Mutating a minibinder against a bacterial DUF4142 domain-containing protein

The target is a bacterial DUF4142 domain-containing protein, or possibly one domain of it: MLAGCTTAQYSAPPAPQTAQSPDDLNDLELAHVAYTADNIDIQYAHLALGISENPAVREFAQTMIRDHEAVNAQALALLDKLGAQPQDNFLSRQLTEGSVKIVDELAQLRGEAFDKRYAENELAYHKAVNGLMENSFIPNIENAEVKSLFEAGLEIFKVHEGHAEMMVSALNKGY

The starting design is a helical minibinder of 69 residues: NKIEELRKALYRKFGEGLRKYKDDKGLTFDEFFEKFLKKEFEKYGVSEKDQEELLELLRRIFFAVKKND

Predicted starting complex, target first:
Amino acid sequence: MLAGCTTAQYSAPPAPQTAQSPDDLNDLELAHVAYTADNIDIQYAHLALGISENPAVREFAQTMIRDHEAVNAQALALLDKLGAQPQDNFLSRQLTEGSVKIVDELAQLRGEAFDKRYAENELAYHKAVNGLMENSFIPNIENAEVKSLFEAGLEIFKVHEGHAEMMVSALNKGY
Amino acid sequence: NKIEELRKALYRKFGEGLRKYKDDKGLTFDEFFEKFLKKEFEKYGVSEKDQEELLELLRRIFFAVKKND
Repeated sequence: MLAGCTTAQYSAPPAPQTAQSPDDLNDLELAHVAYTADNIDIQYAHLALGISENPAVREFAQTMIRDHEAVNAQALALLDKLGAQPQDNFLSRQLTEGSVKIVDELAQLRGEAFDKRYAENELAYHKAVNGLMENSFIPNIENAEVKSLFEAGLEIFKVHEGHAEMMVSALNKGY
Repeated sequence: NKIEELRKALYRKFGEGLRKYKDDKGLTFDEFFEKFLKKEFEKYGVSEKDQEELLELLRRIFFAVKKND
């Protein structure tokens, strides 16, 4: 991080480092993006368990923790088998920076307002990440085992997206 | 890596602590940190800068939660 940012500003005015694309990430960087995205959702879910009193919201949050932790564990085990480690990158950092703002927003909400904002965030977050996985990450993954892991994870996360959509709908109807 | 594992563990403990905090509204952040977070910081050997950034974020969240109670 440090050397790249400093060098980019000093060098001739090439395209900024922020011009990077998800399509340029290698398998280890994509694994790090997915690992980071899973951890972010787990963080939101723990906040929901600390704040929400709605049983359906709490059950959804528990499912997010269980499933995302399981996928992360599988990803780390596979990379360990391959003698590799997840590699940090611009997209992982962007996701982390965005999550700080969302956590700040959620922490200030209570009751139905919290529940609705959490559910809306879960739906939007899963739509965005699932779209990236399907349209960019998976097509560009080179290692067959890593690709299969992402494909299996995407199937789970599409179910999450559907559940988030149902939760948003239910909360908008007022119970 | 260690910072991501620490972050995950901290949010788990922070969520548990927030739930229990509802029963003790006089709890200060220093007491909350000691009760729920300190052991996780001690467990992972991350840089002092990363620890300070995580702590500042969690402190900010704690006070936002307290302000709305």

The binder meets the target mainly through its first helix. Binder R7 rests against target Q43, binder Y11 against target Q43 and V103, and binder R12 against target H46. Farther along, binder R19 lies close to target R58, another positive charge. From the binder's third helix, L57 touches target V100.

All structures and binding outcomes here are computed, and none has been tested by experiment. Each variant is made from the best design so far, called the parent, and is compared with it.

1. R7Q greatly reduces predicted binding. In the parent, this first-helix arginine lies against target Q43, but with glutamine the binder has no reliably predicted position on the target. Glutamine is shorter and uncharged, so arginine's reach, its charge or both may matter here. The parent is kept.

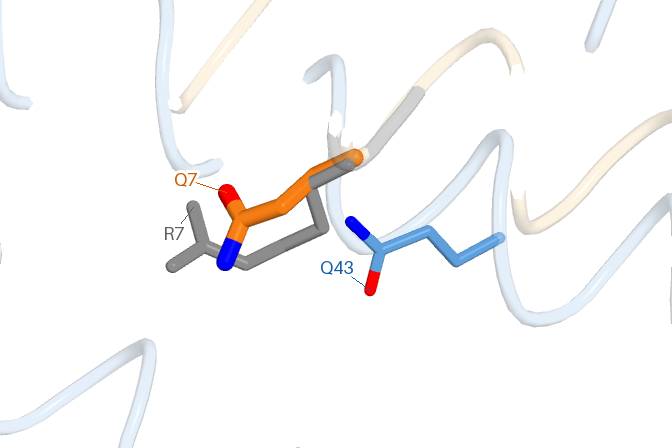
R7Q near target Q43, with the variant laid onto the parent's pose, the old side chain in gray, the new one in orange and the target residue in blue. In every panel, a dashed line is a polar contact in that particular model; the text counts only contacts that most of the models share.

2. The R12L variant is predicted to bind more weakly and is set aside. The first-helix arginine leans on target H46, whereas the leucine meets target L49 and Q62, with the binder in a different pose. A nonpolar side chain may prefer the neighborhood of L49, at the expense of the original fit.

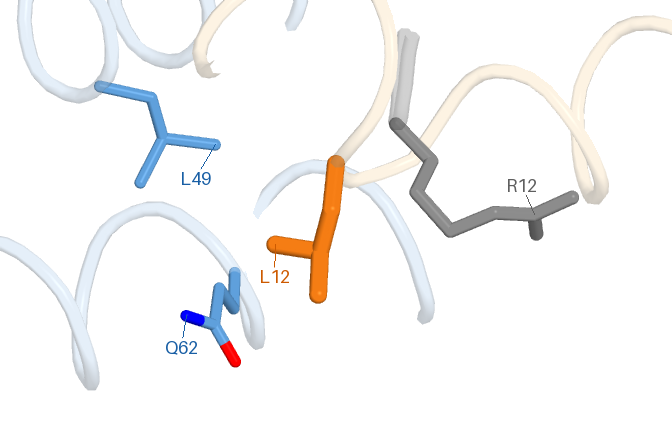
R12L with target L49 and Q62, the parent laid onto the new pose.

3. With D69M, at the binder's C-terminal tip, predicted binding is sharply reduced. The aspartate has no stable target contact in the parent, yet the methionine variant cannot be placed with confidence. The contacts do not explain this loss, and the aspartate stays.

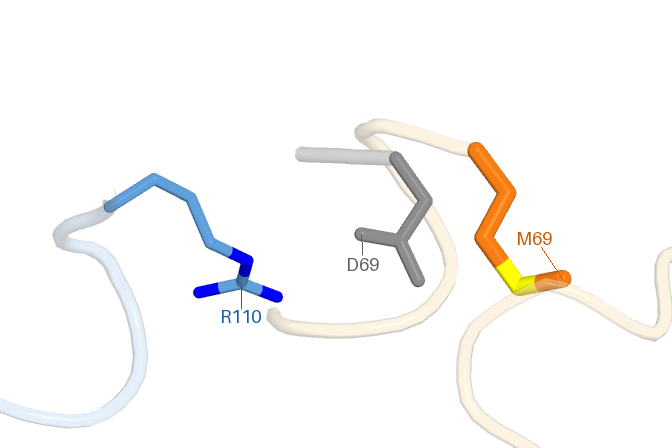
D69M near target R110, the variant laid onto the parent's pose.

4. D69S, at the same position, is also far inferior by the score. Again no dependable binding pose emerges. Since a small polar residue fails as a larger nonpolar one does, the negative charge may be what counts, even without a steady partner. The starting design remains the parent.

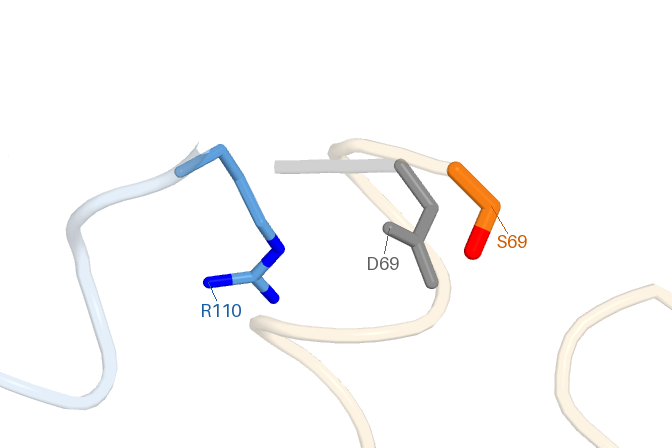
D69S with target R110.

5. The E4K variant is predicted to bind much more weakly and is discarded. The glutamate, early in the first helix, only grazes target Y35 and N39, and with lysine the binder's placement becomes uncertain. Lysine reverses the charge and cannot accept a hydrogen bond through its side chain, either of which could suit this polar patch poorly.

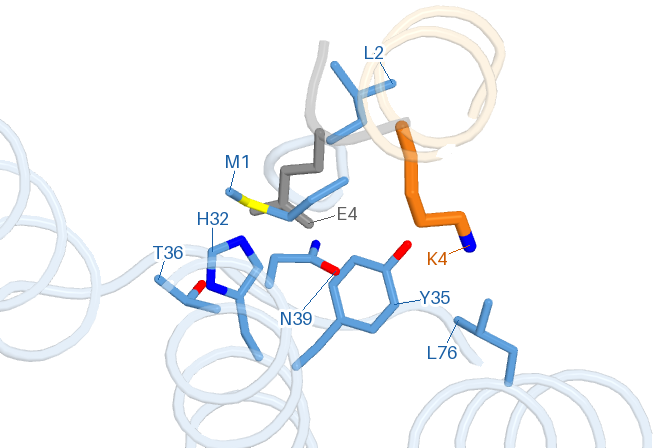
E4K among target residues including H32, Y35, T36 and N39.

6. K8R greatly improves predicted binding. The first-helix lysine only brushes target N39, whereas arginine hydrogen-bonds to target Y35 and N39 and lies against I42. The charge is the same, so the gain probably comes from the broad, flat guanidinium group, which can donate hydrogen bonds in several directions. Elsewhere, binder Y11 now touches target H46, binder R19 meets target R58, and binder A64 settles on target A107. This variant becomes the parent.

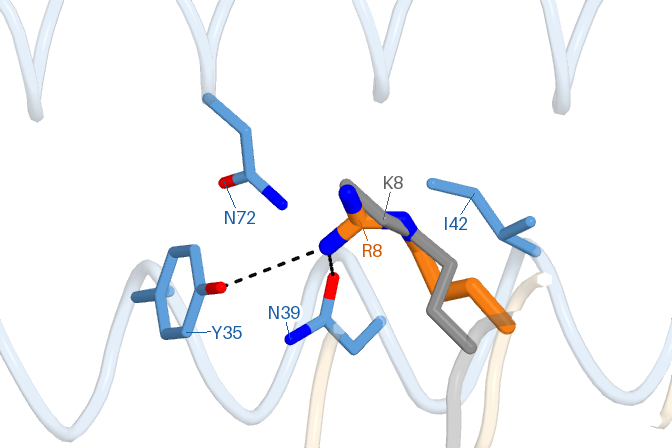
K8R with target Y35, N39, I42 and N72.

7. Adding E4Q gives a variant that is predicted to bind more tightly. In the K8R parent, the glutamate rests on target Y35 and hydrogen-bonds to N39. Glutamine keeps both interactions and also touches and hydrogen-bonds to target T36. A neutral amide can both donate and accept hydrogen bonds, which may suit this patch better than glutamate or lysine does. Binder N1 gains a hydrogen bond to target H32 and binder R19 gains one to the backbone of target L49, while binder Y11 leaves target H46. K8R+E4Q is carried forward.

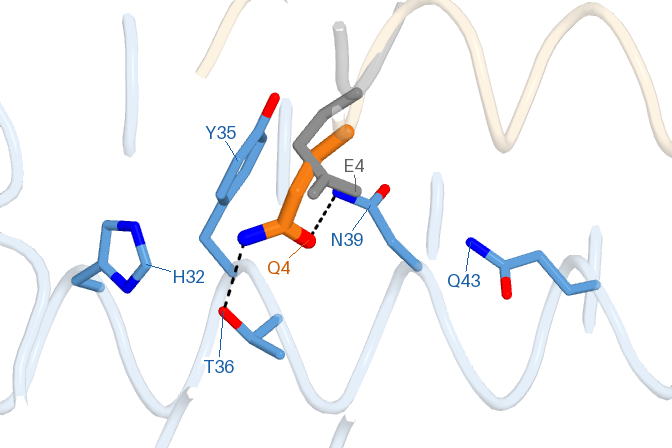
E4Q with target H32, Y35, T36, N39 and Q43.

8. L57Y, in the third helix, is far inferior by the score. Tyrosine touches target V100 just as leucine does, but binder N1 loses its hydrogen bond to target H32, and binder Q4 loses its hold on target T36. The bulkier ring may nudge the binder enough to loosen the start of the first helix. Leucine is retained.

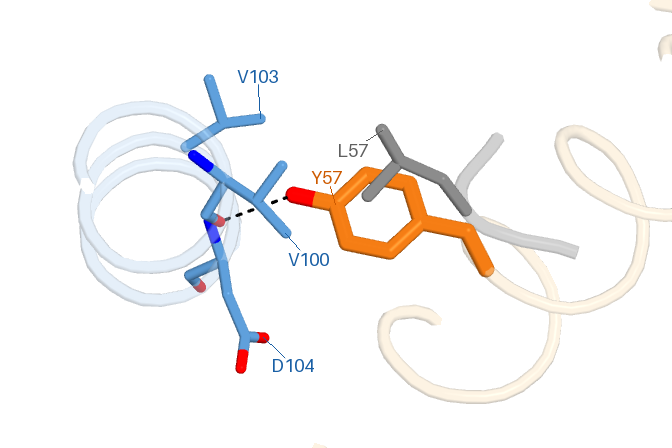
L57Y with target V100, V103 and D104.

9. Predicted binding is strongly reduced by Y11S. The parent's tyrosine spans target Q43 and V103, which are far apart in sequence, and the serine variant finds no convincing pose. Serine keeps a hydroxyl but lacks the ring, which suggests that the ring's bulk fills an important space in the interface. The mutation is dropped.

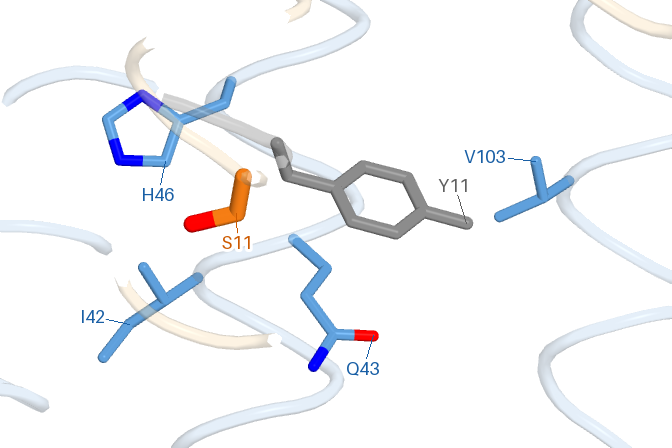
Y11S with target I42, Q43, H46 and V103, the variant laid onto the parent's pose.

10. The R12Y variant is predicted to bind far more weakly. Where arginine lies on target H46, tyrosine touches and hydrogen-bonds to target Q62, and the binder shifts. Binder Q4, R7 and Y11 pick up target A73, E69 and I65, respectively. In exchange, Q4 gives up its contact with target Y35 and its hydrogen bond to T36, and binder N1 parts from target H32. Both leucine and tyrosine alter the pose, so R12 may help hold the first helix in register. The parent is unchanged.

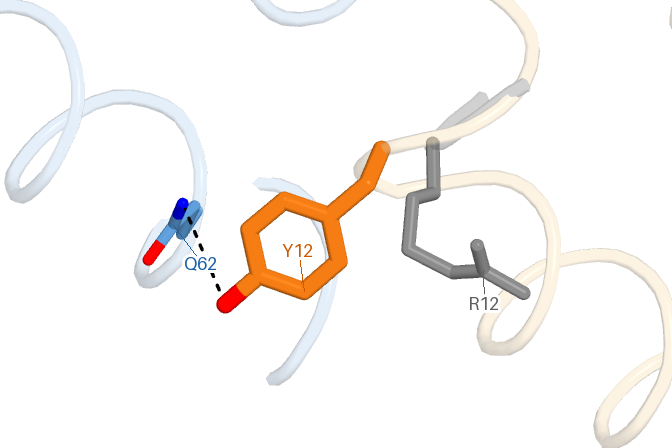
R12Y with target Q62, the parent laid onto the new pose.

11. K66I, late in the third helix, reduces predicted binding by a wide margin. The lysine only skims target R110, and isoleucine has no lasting target contact. Nearby, binder N68 comes away from R110 and binder D69 loses the salt bridge it makes with R110 in this parent, although the backbone of binder A64 gains a hydrogen bond to that arginine. A nonpolar, beta-branched residue may rearrange the end of the helix, making the harm indirect. Lysine stays.

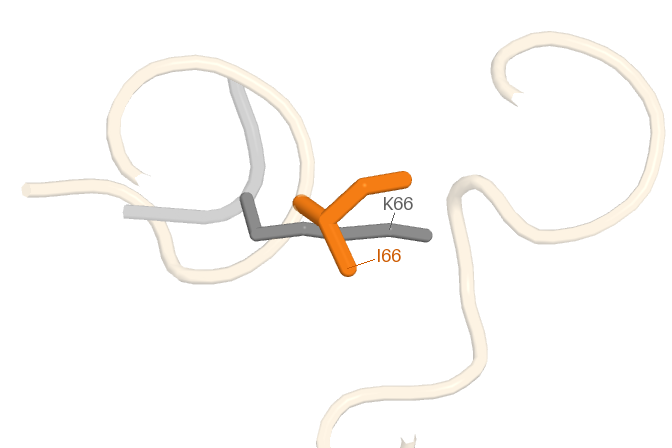
K66I, with no target residue close enough to be drawn.

12. With R8E, the binder is far inferior by the score. The parent's arginine lies against target I42, while the glutamate variant has no trustworthy pose. Glutamate is shorter, cannot donate side-chain hydrogen bonds, and brings a negative charge into the vicinity of target E69. These differences plausibly explain the loss and fit arginine's earlier advantage over lysine. R8 is kept.

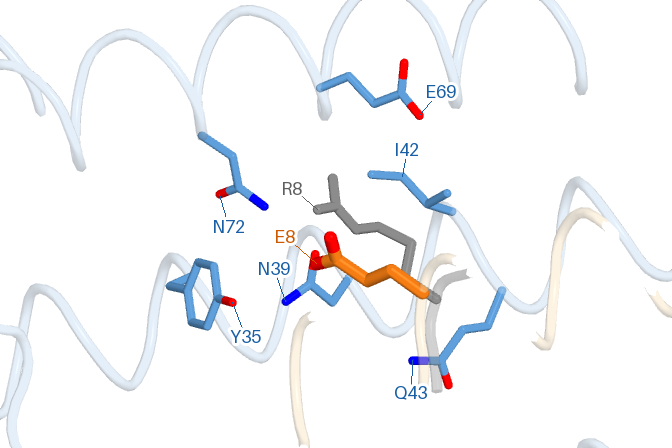
R8E with target Y35, N39, I42, Q43, E69 and N72, the variant laid onto the parent's pose.

13. A64G leaves predicted binding much reduced and is not adopted. The third-helix alanine sits against target A107, and without its methyl group the complex is no longer confidently modelled. Glycine removes a close nonpolar contact and also tends to destabilize helices, so either effect could be responsible.

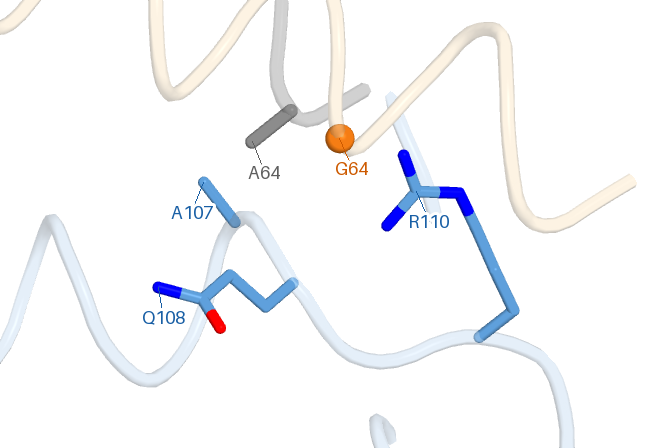
A64G with target A107, Q108 and R110.

14. The K22L variant is predicted to bind much more weakly. This lysine, in the loop after the first helix, forms a salt bridge with target E53. Leucine cannot pair with a carboxylate, and the variant's position on the target is unresolved. The charge pair probably anchors this edge of the interface, and the parent keeps it.

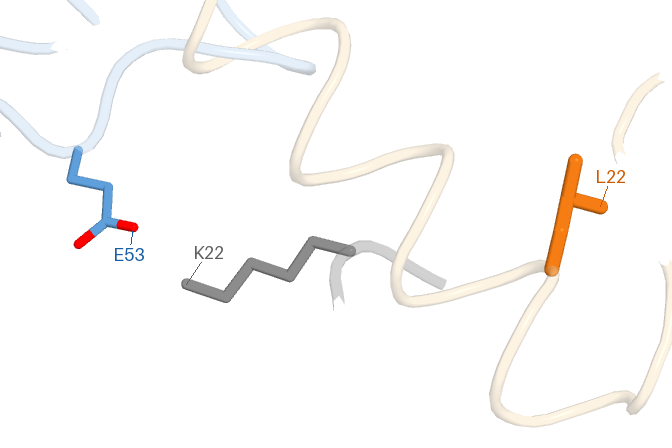
K22L with target E53, the variant laid onto the parent's pose.

15. For E5I, in the first helix, predicted binding is greatly reduced. The glutamate hydrogen-bonds to target Y35, which isoleucine scarcely reaches. Binder N1 also loses its hydrogen bond to target H32, and binder A64 lifts off target A107. An acceptor for the tyrosine's hydroxyl appears more useful here than a nonpolar surface, so the glutamate remains.

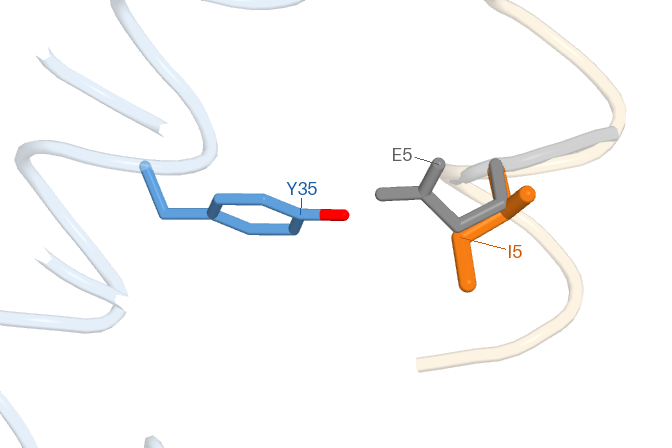
E5I with target Y35.

16. Y11F is superior by the score. Phenylalanine rests on target Q43 and V103 as tyrosine does. Binder R7 gains a hydrogen bond to Q43, while binder L57 loses touch with target V100. Together with Y11S, this suggests that the ring is the useful part of the side chain, and that removing the hydroxyl may let R7 engage Q43 more closely. K8R+E4Q+Y11F becomes the parent.

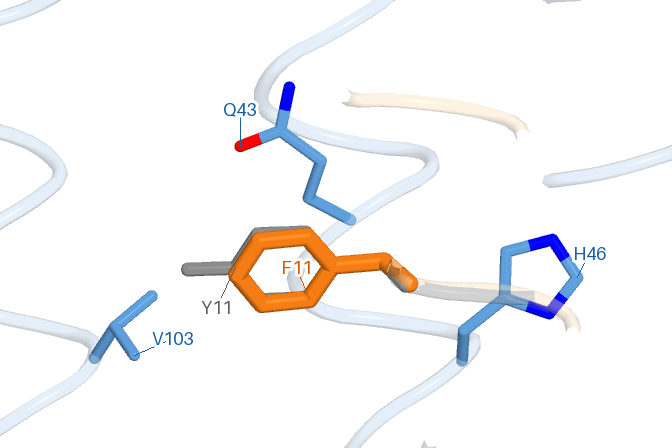
Y11F with target Q43, H46 and V103.

17. With R59K, predicted binding is essentially unchanged. Neither residue makes a persistent target contact from this third-helix position, and both are positively charged and comfortable in a helix, which probably accounts for the tolerance. The parent is retained.

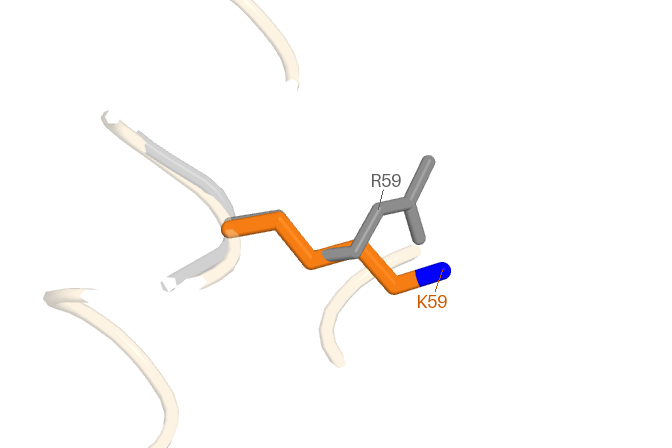
R59K, with no target residue near enough to be shown.

The best design overall is E4Q+K8R+Y11F, which has a confidently modelled interface and is predicted to bind far more tightly than the starting design.

Its sequence is: NKIQELRRALFRKFGEGLRKYKDDKGLTFDEFFEKFLKKEFEKYGVSEKDQEELLELLRRIFFAVKKND

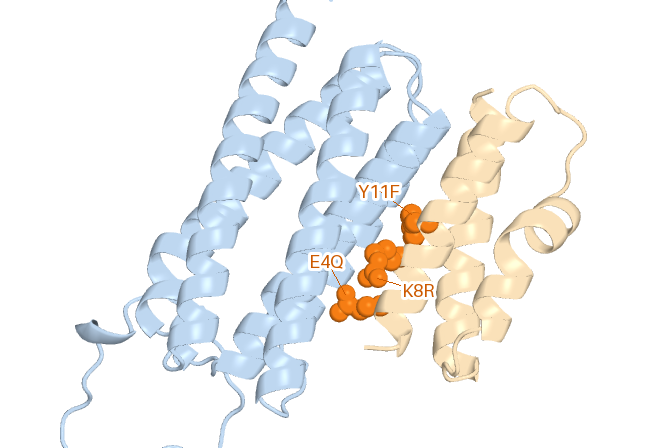
The whole final complex, with the target in pale blue, the binder in pale orange and the side chains of E4Q, K8R and Y11F as orange spheres.

The predictions favor a binder whose first helix matches the polar groups along the target helix that runs through Y35, N39 and Q43. Position 4 does best with a neutral amide that hydrogen-bonds to target T36 and N39, and position 8 with an arginine that bonds to target N39 and covers I42. Position 11 favors an aromatic ring without a hydroxyl, set against target Q43 and V103. Arginine is preferred at position 7, for target Q43, and at position 12, for target H46, while glutamate is preferred to isoleucine at position 5, near target Y35.

Farther along, binder F14 and L18 lie on target L47 and G50, and binder R19 hydrogen-bonds to the target backbone at L49 and S52 and pairs with E53, despite the nearby charge of target R58. These binder positions are not varied, so their preferences are untested. Position 22 favors a positive side chain that also pairs with target E53.

The third helix and the tip of the chain supply the other side of the interface. Binder R60 pairs with target D104, binder I61, A64 and V65 gather around target A107, and binder V65, N68 and D69 engage target R110. Of these, the variants support alanine at position 64 and aspartate at position 69.

The predictions disfavor reversing the charge at binder position 4 or 8, replacing the charged residues at 5, 12, 22, 66 or 69 with hydrophobic ones, shrinking the side chains at 7, 11 or 64, and placing a bulky tyrosine at 57. A residue with little direct contact is not necessarily free to change. What they favor against this target are conservative mutations that keep a side chain's general shape while refining its hydrogen-bonding groups.